The target was a bacterial YCII-related domain-containing protein: MENRTKSKFLVIYQDLNYDIPFTPELSDELTKKHVEHCRDLDSRGILFLCGPVMGEEKGMFILSAESLEEAEDCVNRDPFIINKCYKSYVINEIEEANAGNNYLLEKYLSGE

The starting binder was a nanobody (VHH): QVQLQESGGGLVQPGGSLRLSCAASGRIPNPLSASWFRQAPGKEREFVAVAKVSTGETFYADSVQGRFTVSRDDAKNTVYLQMNSLKPEDTAVYYCAILERQEGFSLLDYWGQGTQVTVSA

A model of the two together, with the target as the first chain:
Amino acid sequence: MENRTKSKFLVIYQDLNYDIPFTPELSDELTKKHVEHCRDLDSRGILFLCGPVMGEEKGMFILSAESLEEAEDCVNRDPFIINKCYKSYVINEIEEANAGNNYLLEKYLSGE
Amino acid sequence: QVQLQESGGGLVQPGGSLRLSCAASGRIPNPLSASWFRQAPGKEREFVAVAKVSTGETFYADSVQGRFTVSRDDAKNTVYLQMNSLKPEDTAVYYCAILERQEGFSLLDYWGQGTQVTVSA
Repeated sequence: MENRTKSKFLVIYQDLNYDIPFTPELSDELTKKHVEHCRDLDSRGILFLCGPVMGEEKGMFILSAESLEEAEDCVNRDPFIINKCYKSYVINEIEEANAGNNYLLEKYLSGE
Repeated sequence: QVQLQESGGGLVQPGGSLRLSCAASGRIPNPLSASWFRQAPGKEREFVAVAKVSTGETFYADSVQGRFTVSRDDAKNTVYLQMNSLKPEDTAVYYCAILERQEGFSLLDYWGQGTQVTVSA
């Protein structure tokens, strides 16, 4: 197993491209190819979580990657991005808070 | 099956105004936006205006900015396009569309059948 450090990256797809008609045929094709993309990322240990942002024209992804560049490369291969369905995305590194690290309290208390 | 129906098109002189309406025959469960597009003969369909459902934000193509206003009347389940200062270049069939969030990440547009707008002296 490679000894590499990974970070979490929050990705938000935004600025829906209204020049793209979501016909039933395109919608079906994009849905299937997007799921294949997600399965590929998951098989490579990159996909942590994803979902549509309900009520908005946005998608959300949390990627576990070795760098921002790797995370961007993954995003740029998403069929929704390749087909320019969203005109932009925002990507930011985040720090995971969970029960295992007591929502980062221990890190705060240690001052490190 | 939900049907969209545009109305309000017609013949108007340059500088005139028209108001287009788009009524849905039934409920679209998860609408994200309502949009207007147009298609002139021999050209591809182009975006005109959009109103986002959740925020109320509107956006316009550069060619119509400042002259057209999109709005929604939730009580009437209707989308409008107010077109002022019309030019011959605005001549086209105008289509309304409503974008639905389907299951998962899937998006689907519902389209109307179009209404003709002709701007001619």

The site included a target loop bearing Tyr18, Pro21 and Phe22, a helix bearing Ser27, Thr31 and His34, and a stretch from Cys50 to Lys58 containing the acidic Glu56 and Glu57. The nanobody engaged it through all three CDR loops, chiefly CDR3, and several framework residues. Numbering is sequential along each chain.

All structures and effects on binding here were computed, so they are plausible estimates rather than measurements. Each trial modified the parent sequence, meaning the best design so far, and only improvements were carried forward.

## Trial 1: position 109

Changing aspartate 109 to tryptophan in CDR3 was predicted to destabilize the complex. Tryptophan kept the backbone pairing with target Phe22, added packing against target Tyr18 and Pro21, and replaced aspartate's hydrogen bond to the Phe22 backbone with one to Ile20. These richer contacts did not explain the setback.

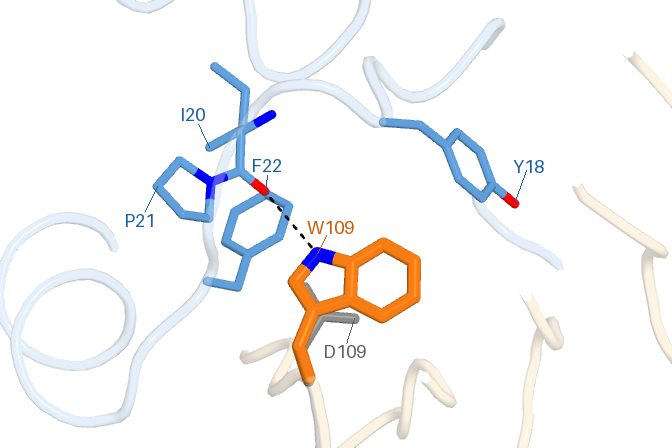
Aspartate 109 (gray) to tryptophan (orange), with target Tyr18, Ile20, Pro21 and Phe22 (blue). The close-ups each come from a single predicted structure, whose polar contacts are dashed; the description keeps to bonds found in a majority of the models.

## Trial 2: positions 54 and 101

Serine 54 to threonine with arginine 101 to tryptophan came out behind in the prediction. In CDR2, Thr54 preserved the hydrogen bond to the target's Gly55 backbone. In CDR3, Arg101 had bonded to the backbone of target Glu56 and Lys58; tryptophan packed more broadly and bonded to Val53 and Glu56. Losing a positive charge beside acidic residues may have outweighed that packing.

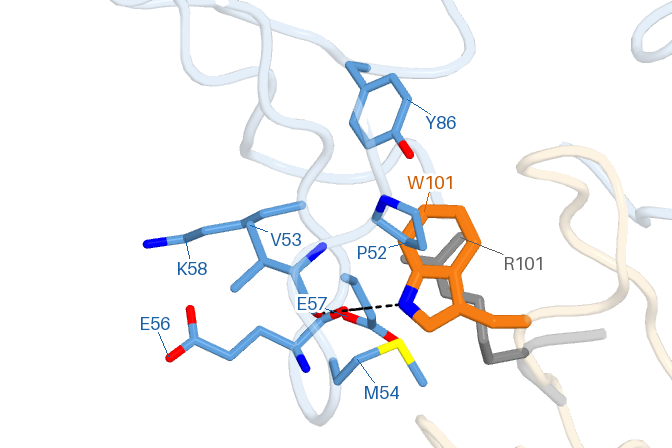
Arginine 101 to tryptophan, with target Pro52, Val53, Glu56 and Lys58.

## Trial 3: positions 35 and 108

Together, serine 35 to isoleucine and leucine 108 to methionine were expected to hurt. Ile35 in CDR1 settled against target Tyr18, which serine had only grazed, but Met108 in CDR3 gave up leucine's packing on target Pro24. Either substitution could have been responsible.

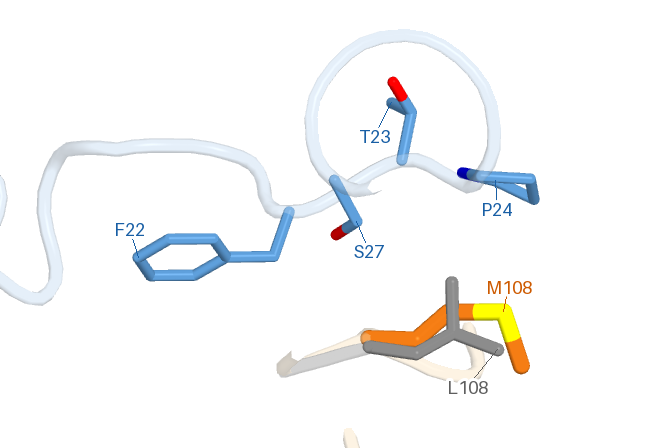
Leucine 108 to methionine, with target Phe22, Pro24 and Ser27.

## Trial 4: positions 102 and 109

Glutamine 102 to tyrosine with aspartate 109 to tryptophan came out ahead in the prediction, and both entered the parent sequence. Where glutamine had brushed target Ser27, Tyr102 in CDR3 packed against it and hydrogen-bonded to neighboring Asp28. Trp109 again covered target Tyr18, Pro21 and Phe22. Since tryptophan alone had fallen behind, the gain apparently depended on tyrosine, by itself or in partnership.

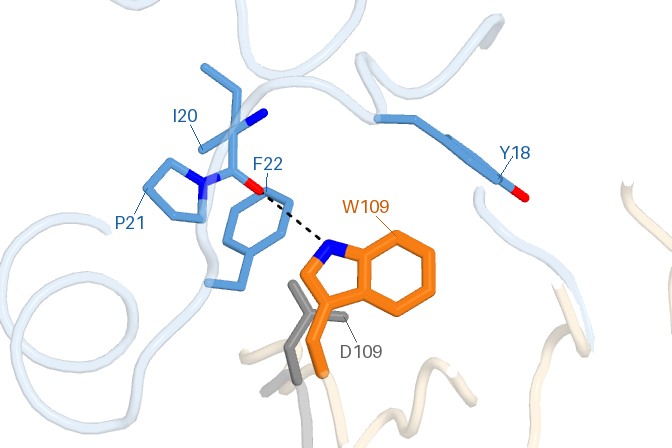
Aspartate 109 to tryptophan, with target Tyr18, Ile20, Pro21 and Phe22.

## Trial 5: positions 54 and 102

Serine 54 to lysine with tyrosine 102 to arginine left the prediction about level, so neither was kept. Lys54 formed a salt bridge with target Glu56, while Arg102 traded tyrosine's contacts for a salt bridge with target Asp28. The substitutions may have been neutral or offset each other.

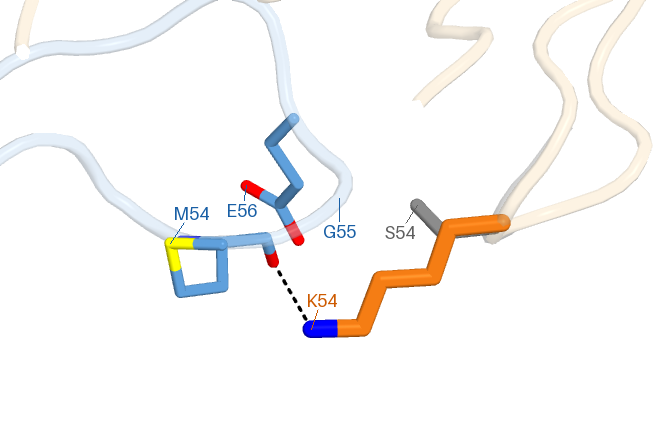
Serine 54 to lysine, with target Met54, Gly55 and Glu56.

## Trial 6: positions 101 and 109

Arginine 101 to leucine with tryptophan 109 to aspartate was predicted to destabilize the complex severely. Leu101 still touched target Pro52, but its hydrocarbon side chain could not hydrogen-bond to the Glu56 and Lys58 backbone. Asp109 surrendered the packing on target Tyr18 and Pro21. Both losses could have contributed.

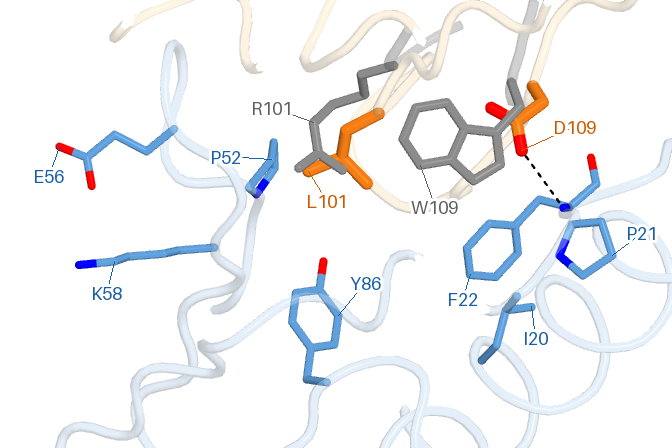
Tryptophan 109 to aspartate and arginine 101 to leucine, with target Pro21, Phe22, Pro52, Glu56 and Lys58.

## Trial 7: position 107

Shortening leucine 107 to alanine put the design far behind in the prediction. This CDR3 leucine had rested against target Leu16 and Phe22, and without it the binder could not be placed reliably. A methyl group was probably too small to fill that hydrophobic space.

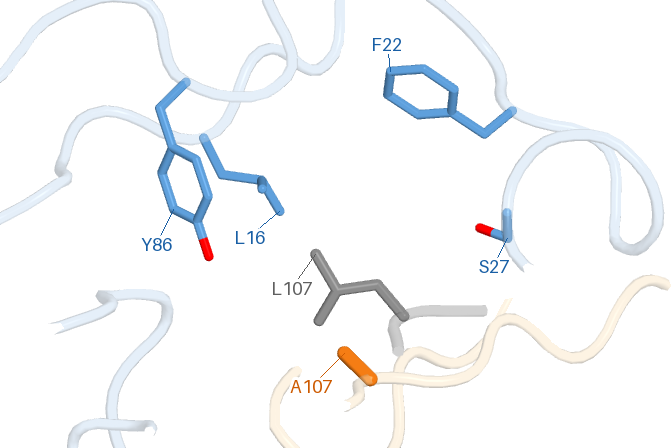
Leucine 107 to alanine, with target Leu16, Phe22, Ser27 and Tyr86.

## Trial 8: positions 32 and 54

Leucine 32 to alanine with serine 54 to arginine was expected to hurt badly. In CDR1, Ala32 kept contact with target Glu56 and Glu57 but lost Gly55. Arg54 also left target Gly55, forming a salt bridge with Glu56. Farther away, binder Tyr102 and Ser106 lost hydrogen bonds to the target helix, suggesting a wider disturbance.

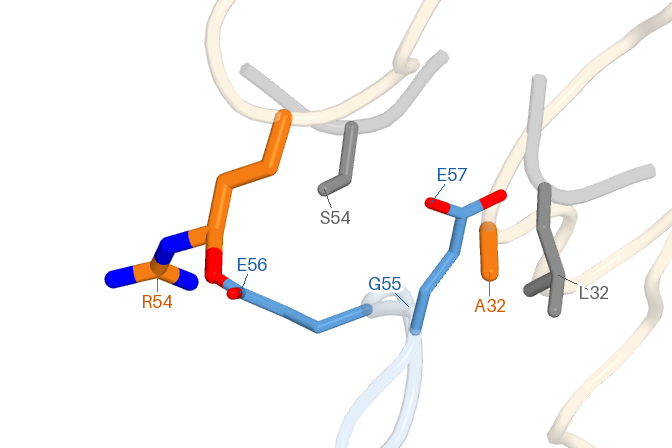
Leucine 32 to alanine and serine 54 to arginine, with target Gly55, Glu56 and Glu57.

## Trial 9: position 54

On its own, serine 54 to arginine was predicted to stabilize the complex, and it joined the parent sequence. Arginine gave up serine's hydrogen bond to target Gly55 but still lay against it, adding packing and a salt bridge with Glu56. That fit may have helped, although the charge itself was not necessarily the reason. The comparison also pointed to Ala32 as the liability in the previous trial.

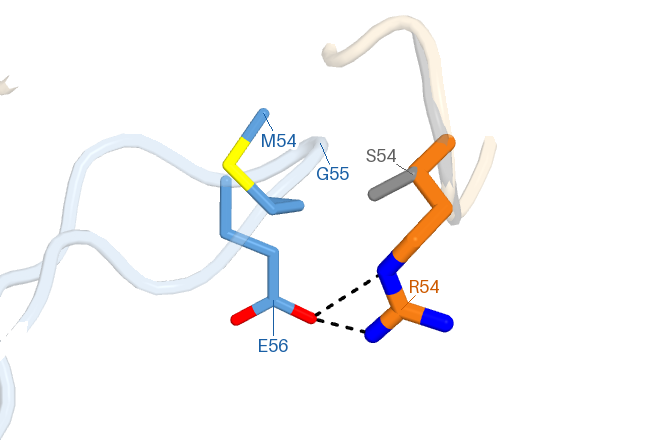
Serine 54 to arginine, with target Met54, Gly55 and Glu56.

## Trial 10: positions 102 and 109

The prediction placed tyrosine 102 to arginine with tryptophan 109 to aspartate behind the parent sequence. Arg102 found no lasting partner where tyrosine had engaged target Ser27 and Asp28. Asp109 held on to target Phe22 but lost the rest of that loop. Removing aromatic surface at either position plausibly carried a cost.

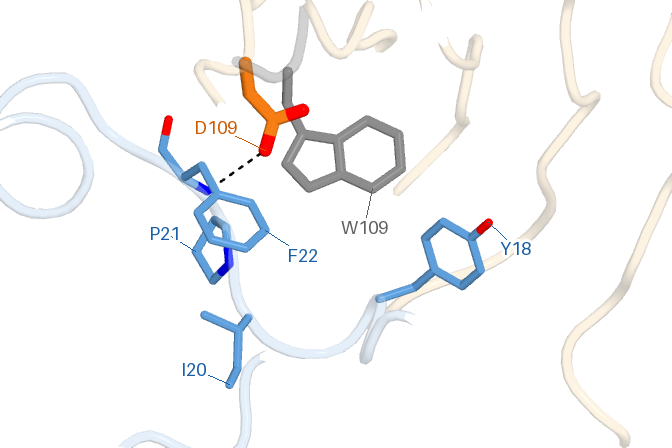
Tryptophan 109 to aspartate, with target Tyr18, Ile20, Pro21 and Phe22.

## Trial 11: positions 54 and 106

Arginine 54 to threonine with serine 106 to aspartate came out far behind in the prediction. Thr54 lost the salt bridge to target Glu56. Asp106 in CDR3 retained serine's hydrogen bond to target Thr31 but brought a negative charge near Asp28, and binder Tyr102 lost its hold on that helix. Repulsion was a plausible contributor, though it was not tested separately.

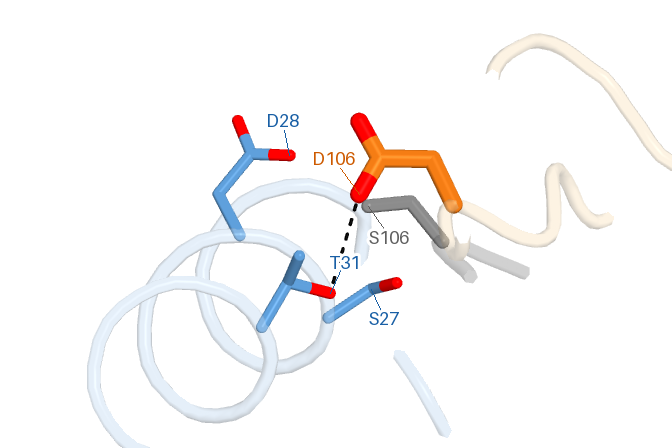
Serine 106 to aspartate, with target Ser27, Asp28 and Thr31.

## Trial 12: positions 52 and 109

Changing lysine 52 to histidine and tryptophan 109 to leucine was expected to hurt. In the parent sequence, Lys52 of CDR2 hydrogen-bonded to target Tyr18 and formed a salt bridge with Glu57; the shorter, mostly neutral histidine did neither. Leu109 kept target Tyr18 and Phe22 but lost Ile20 and Pro21, so both positions gave something up.

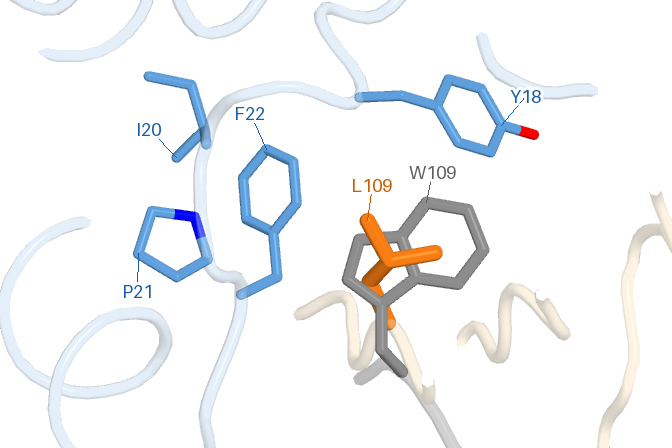
Tryptophan 109 to leucine, with target Tyr18, Ile20, Pro21 and Phe22.

## Trial 13: position 104

Glycine 104 to histidine was predicted to destabilize the complex greatly. Both residues merely skimmed target Pro52, so local contacts offered little explanation. However, binder Tyr102 lost target Ser27 and Asp28, and binder Lys52 lost its bond to target Tyr18. Glycine may have allowed a CDR3 backbone shape that histidine could not easily adopt.

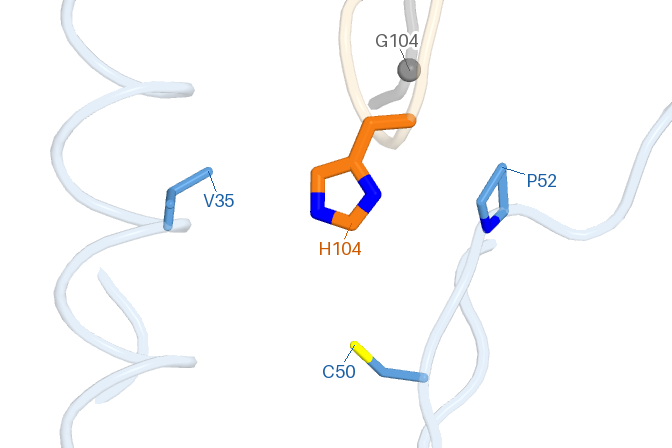
Glycine 104 to histidine, with target Val35, Cys50 and Pro52.

## Trial 14: position 102

Tested alone, tyrosine 102 to arginine came out behind in the prediction. The packing on target Ser27 and hydrogen bond to Asp28 disappeared, and the salt bridge seen in trial 5 did not persist here. The rigid ring probably suited this helix surface better than a flexible charged chain.

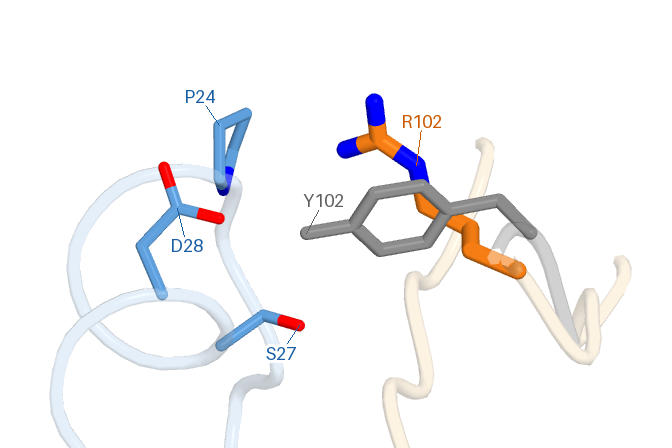
Tyrosine 102 to arginine, with target Pro24, Ser27 and Asp28.

## Trial 15: positions 54 and 101

Arginine 54 to phenylalanine with arginine 101 to leucine was expected to hurt severely, and no dependable binding geometry emerged. Both arginines had engaged target Glu56, Arg54 through a salt bridge and Arg101 through its backbone. Nonpolar side chains could supply neither interaction. Leu101 had also featured in trial 6, making it a suspect, though it was never isolated.

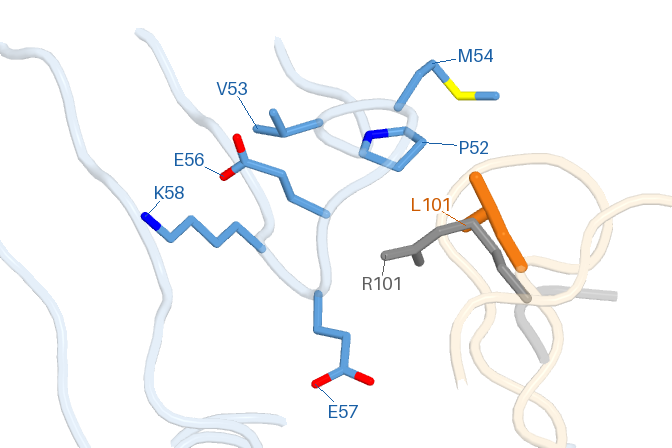
Arginine 101 to leucine, with target Pro52, Glu56, Glu57 and Lys58.

## Trial 16: position 107

Leucine 107 to tyrosine was expected to help and became part of the parent sequence. Tyrosine preserved leucine's contacts with target Leu16, Phe22 and Ser27, extended the packing to Glu57 and Tyr86, and hydrogen-bonded to Tyr86 and the Lys58 backbone. The larger ring probably filled the space better. The gain came even though binder Tyr102 and Ser106 lost their hydrogen bonds to target Asp28 and Thr31, and binder Glu103 approached the like-charged Asp28.

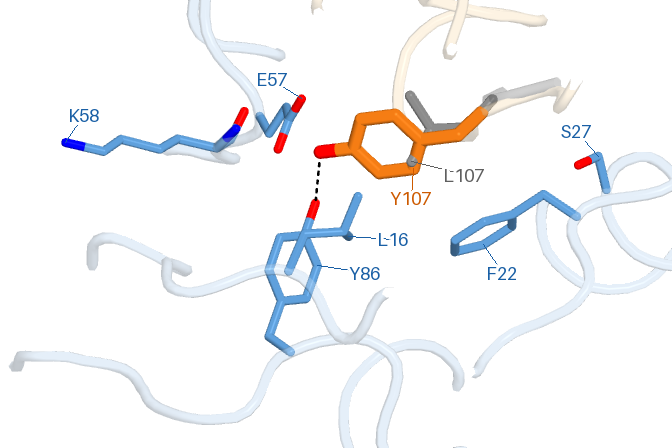
Leucine 107 to tyrosine, with target Leu16, Phe22, Glu57, Lys58 and Tyr86.

## Trial 17: position 52

With lysine 52 to alanine, the design fell far behind in the prediction, and its placement on the target became uncertain. Alanine could provide neither the hydrogen bond to target Tyr18 nor the salt bridge to Glu57. Lysine's link between these separate target loops therefore appeared important.

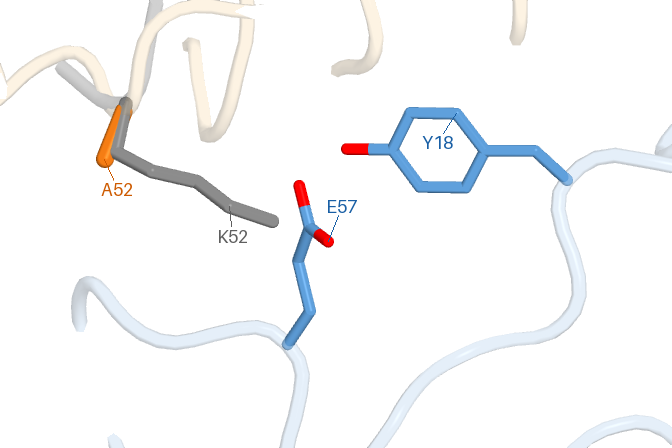
Lysine 52 to alanine, laid onto the parent's pose, with target Tyr18 and Glu57.

## Trial 18: position 54

Arginine 54 to asparagine made little predicted difference, and arginine stayed. Asparagine lay against target Gly55 without the packing or salt bridge at Glu56. The charge pair was thus apparently dispensable in this parent sequence, despite arginine's earlier advantage over serine.

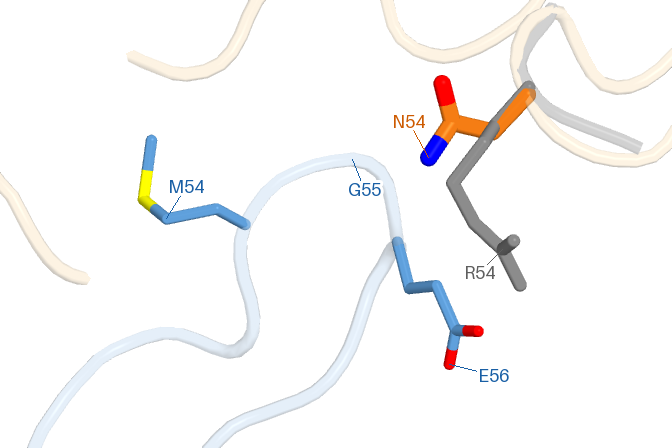
Arginine 54 to asparagine, with target Met54, Gly55 and Glu56.

## Trial 19: positions 106 and 107

Serine 106 to alanine with tyrosine 107 to phenylalanine came out roughly even in the prediction and was not adopted. Ala106 still packed against target Ser27 and Phe80, and Phe107 against target Leu16, Phe22, Glu57 and Tyr86. Their side-chain hydrogen bonds vanished, while binder Tyr102 regained its bond to target Asp28. Packing therefore seemed to matter more here than the hydroxyl groups.

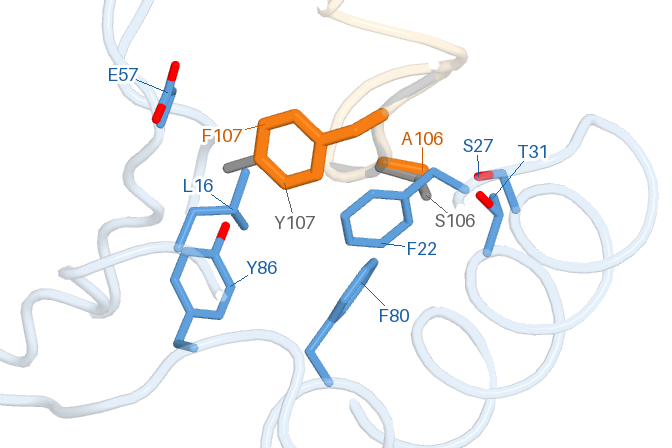
Tyrosine 107 to phenylalanine and serine 106 to alanine, with target Leu16, Phe22, Ser27, Phe80 and Tyr86.

## What the predictions favored

The best design overall was: QVQLQESGGGLVQPGGSLRLSCAASGRIPNPLSASWFRQAPGKEREFVAVAKVRTGETFYADSVQGRFTVSRDDAKNTVYLQMNSLKPEDTAVYYCAILERYEGFSYLWYWGQGTQVTVSA

It carried serine 54 to arginine, glutamine 102 to tyrosine, leucine 107 to tyrosine and aspartate 109 to tryptophan. It came out far ahead of the starting nanobody in the prediction, with a confidently modelled interface.

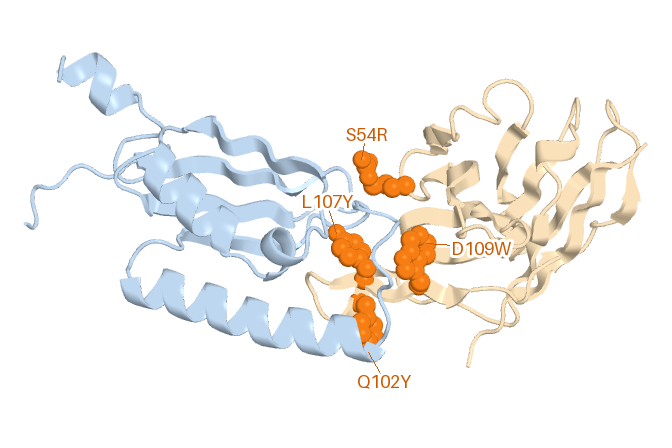
The final complex, with the target pale blue, the binder pale orange and the substituted side chains as orange spheres.

The predictions favored an aromatic-rich CDR3. Binder position 107 needed bulk against target Leu16 and Phe22, preferably a ring, and position 102 favored tyrosine against target Ser27. Binder Trp109 covered the target loop from Tyr18 to Phe22, but came out ahead only alongside Tyr102. Binder Phe105, never varied, nestled among target His34, Pro52, Phe61 and Phe80.

Around the target's acidic loop, the predictions favored keeping binder Lys52 between target Tyr18 and Glu57, binder Leu32 against target Gly55 to Glu57, and probably binder Arg101 as a hydrogen-bond donor to the target backbone. Binder position 54 accepted arginine or asparagine about equally.

The clearest changes to avoid were trimming binder positions 32, 52 or 107 to alanine and replacing Gly104 with a bulky residue such as histidine. With less certainty, because they were tried only in pairs, the predictions also discouraged hydrophobic replacements for Arg101 and a negative charge at binder position 106, beside target Asp28.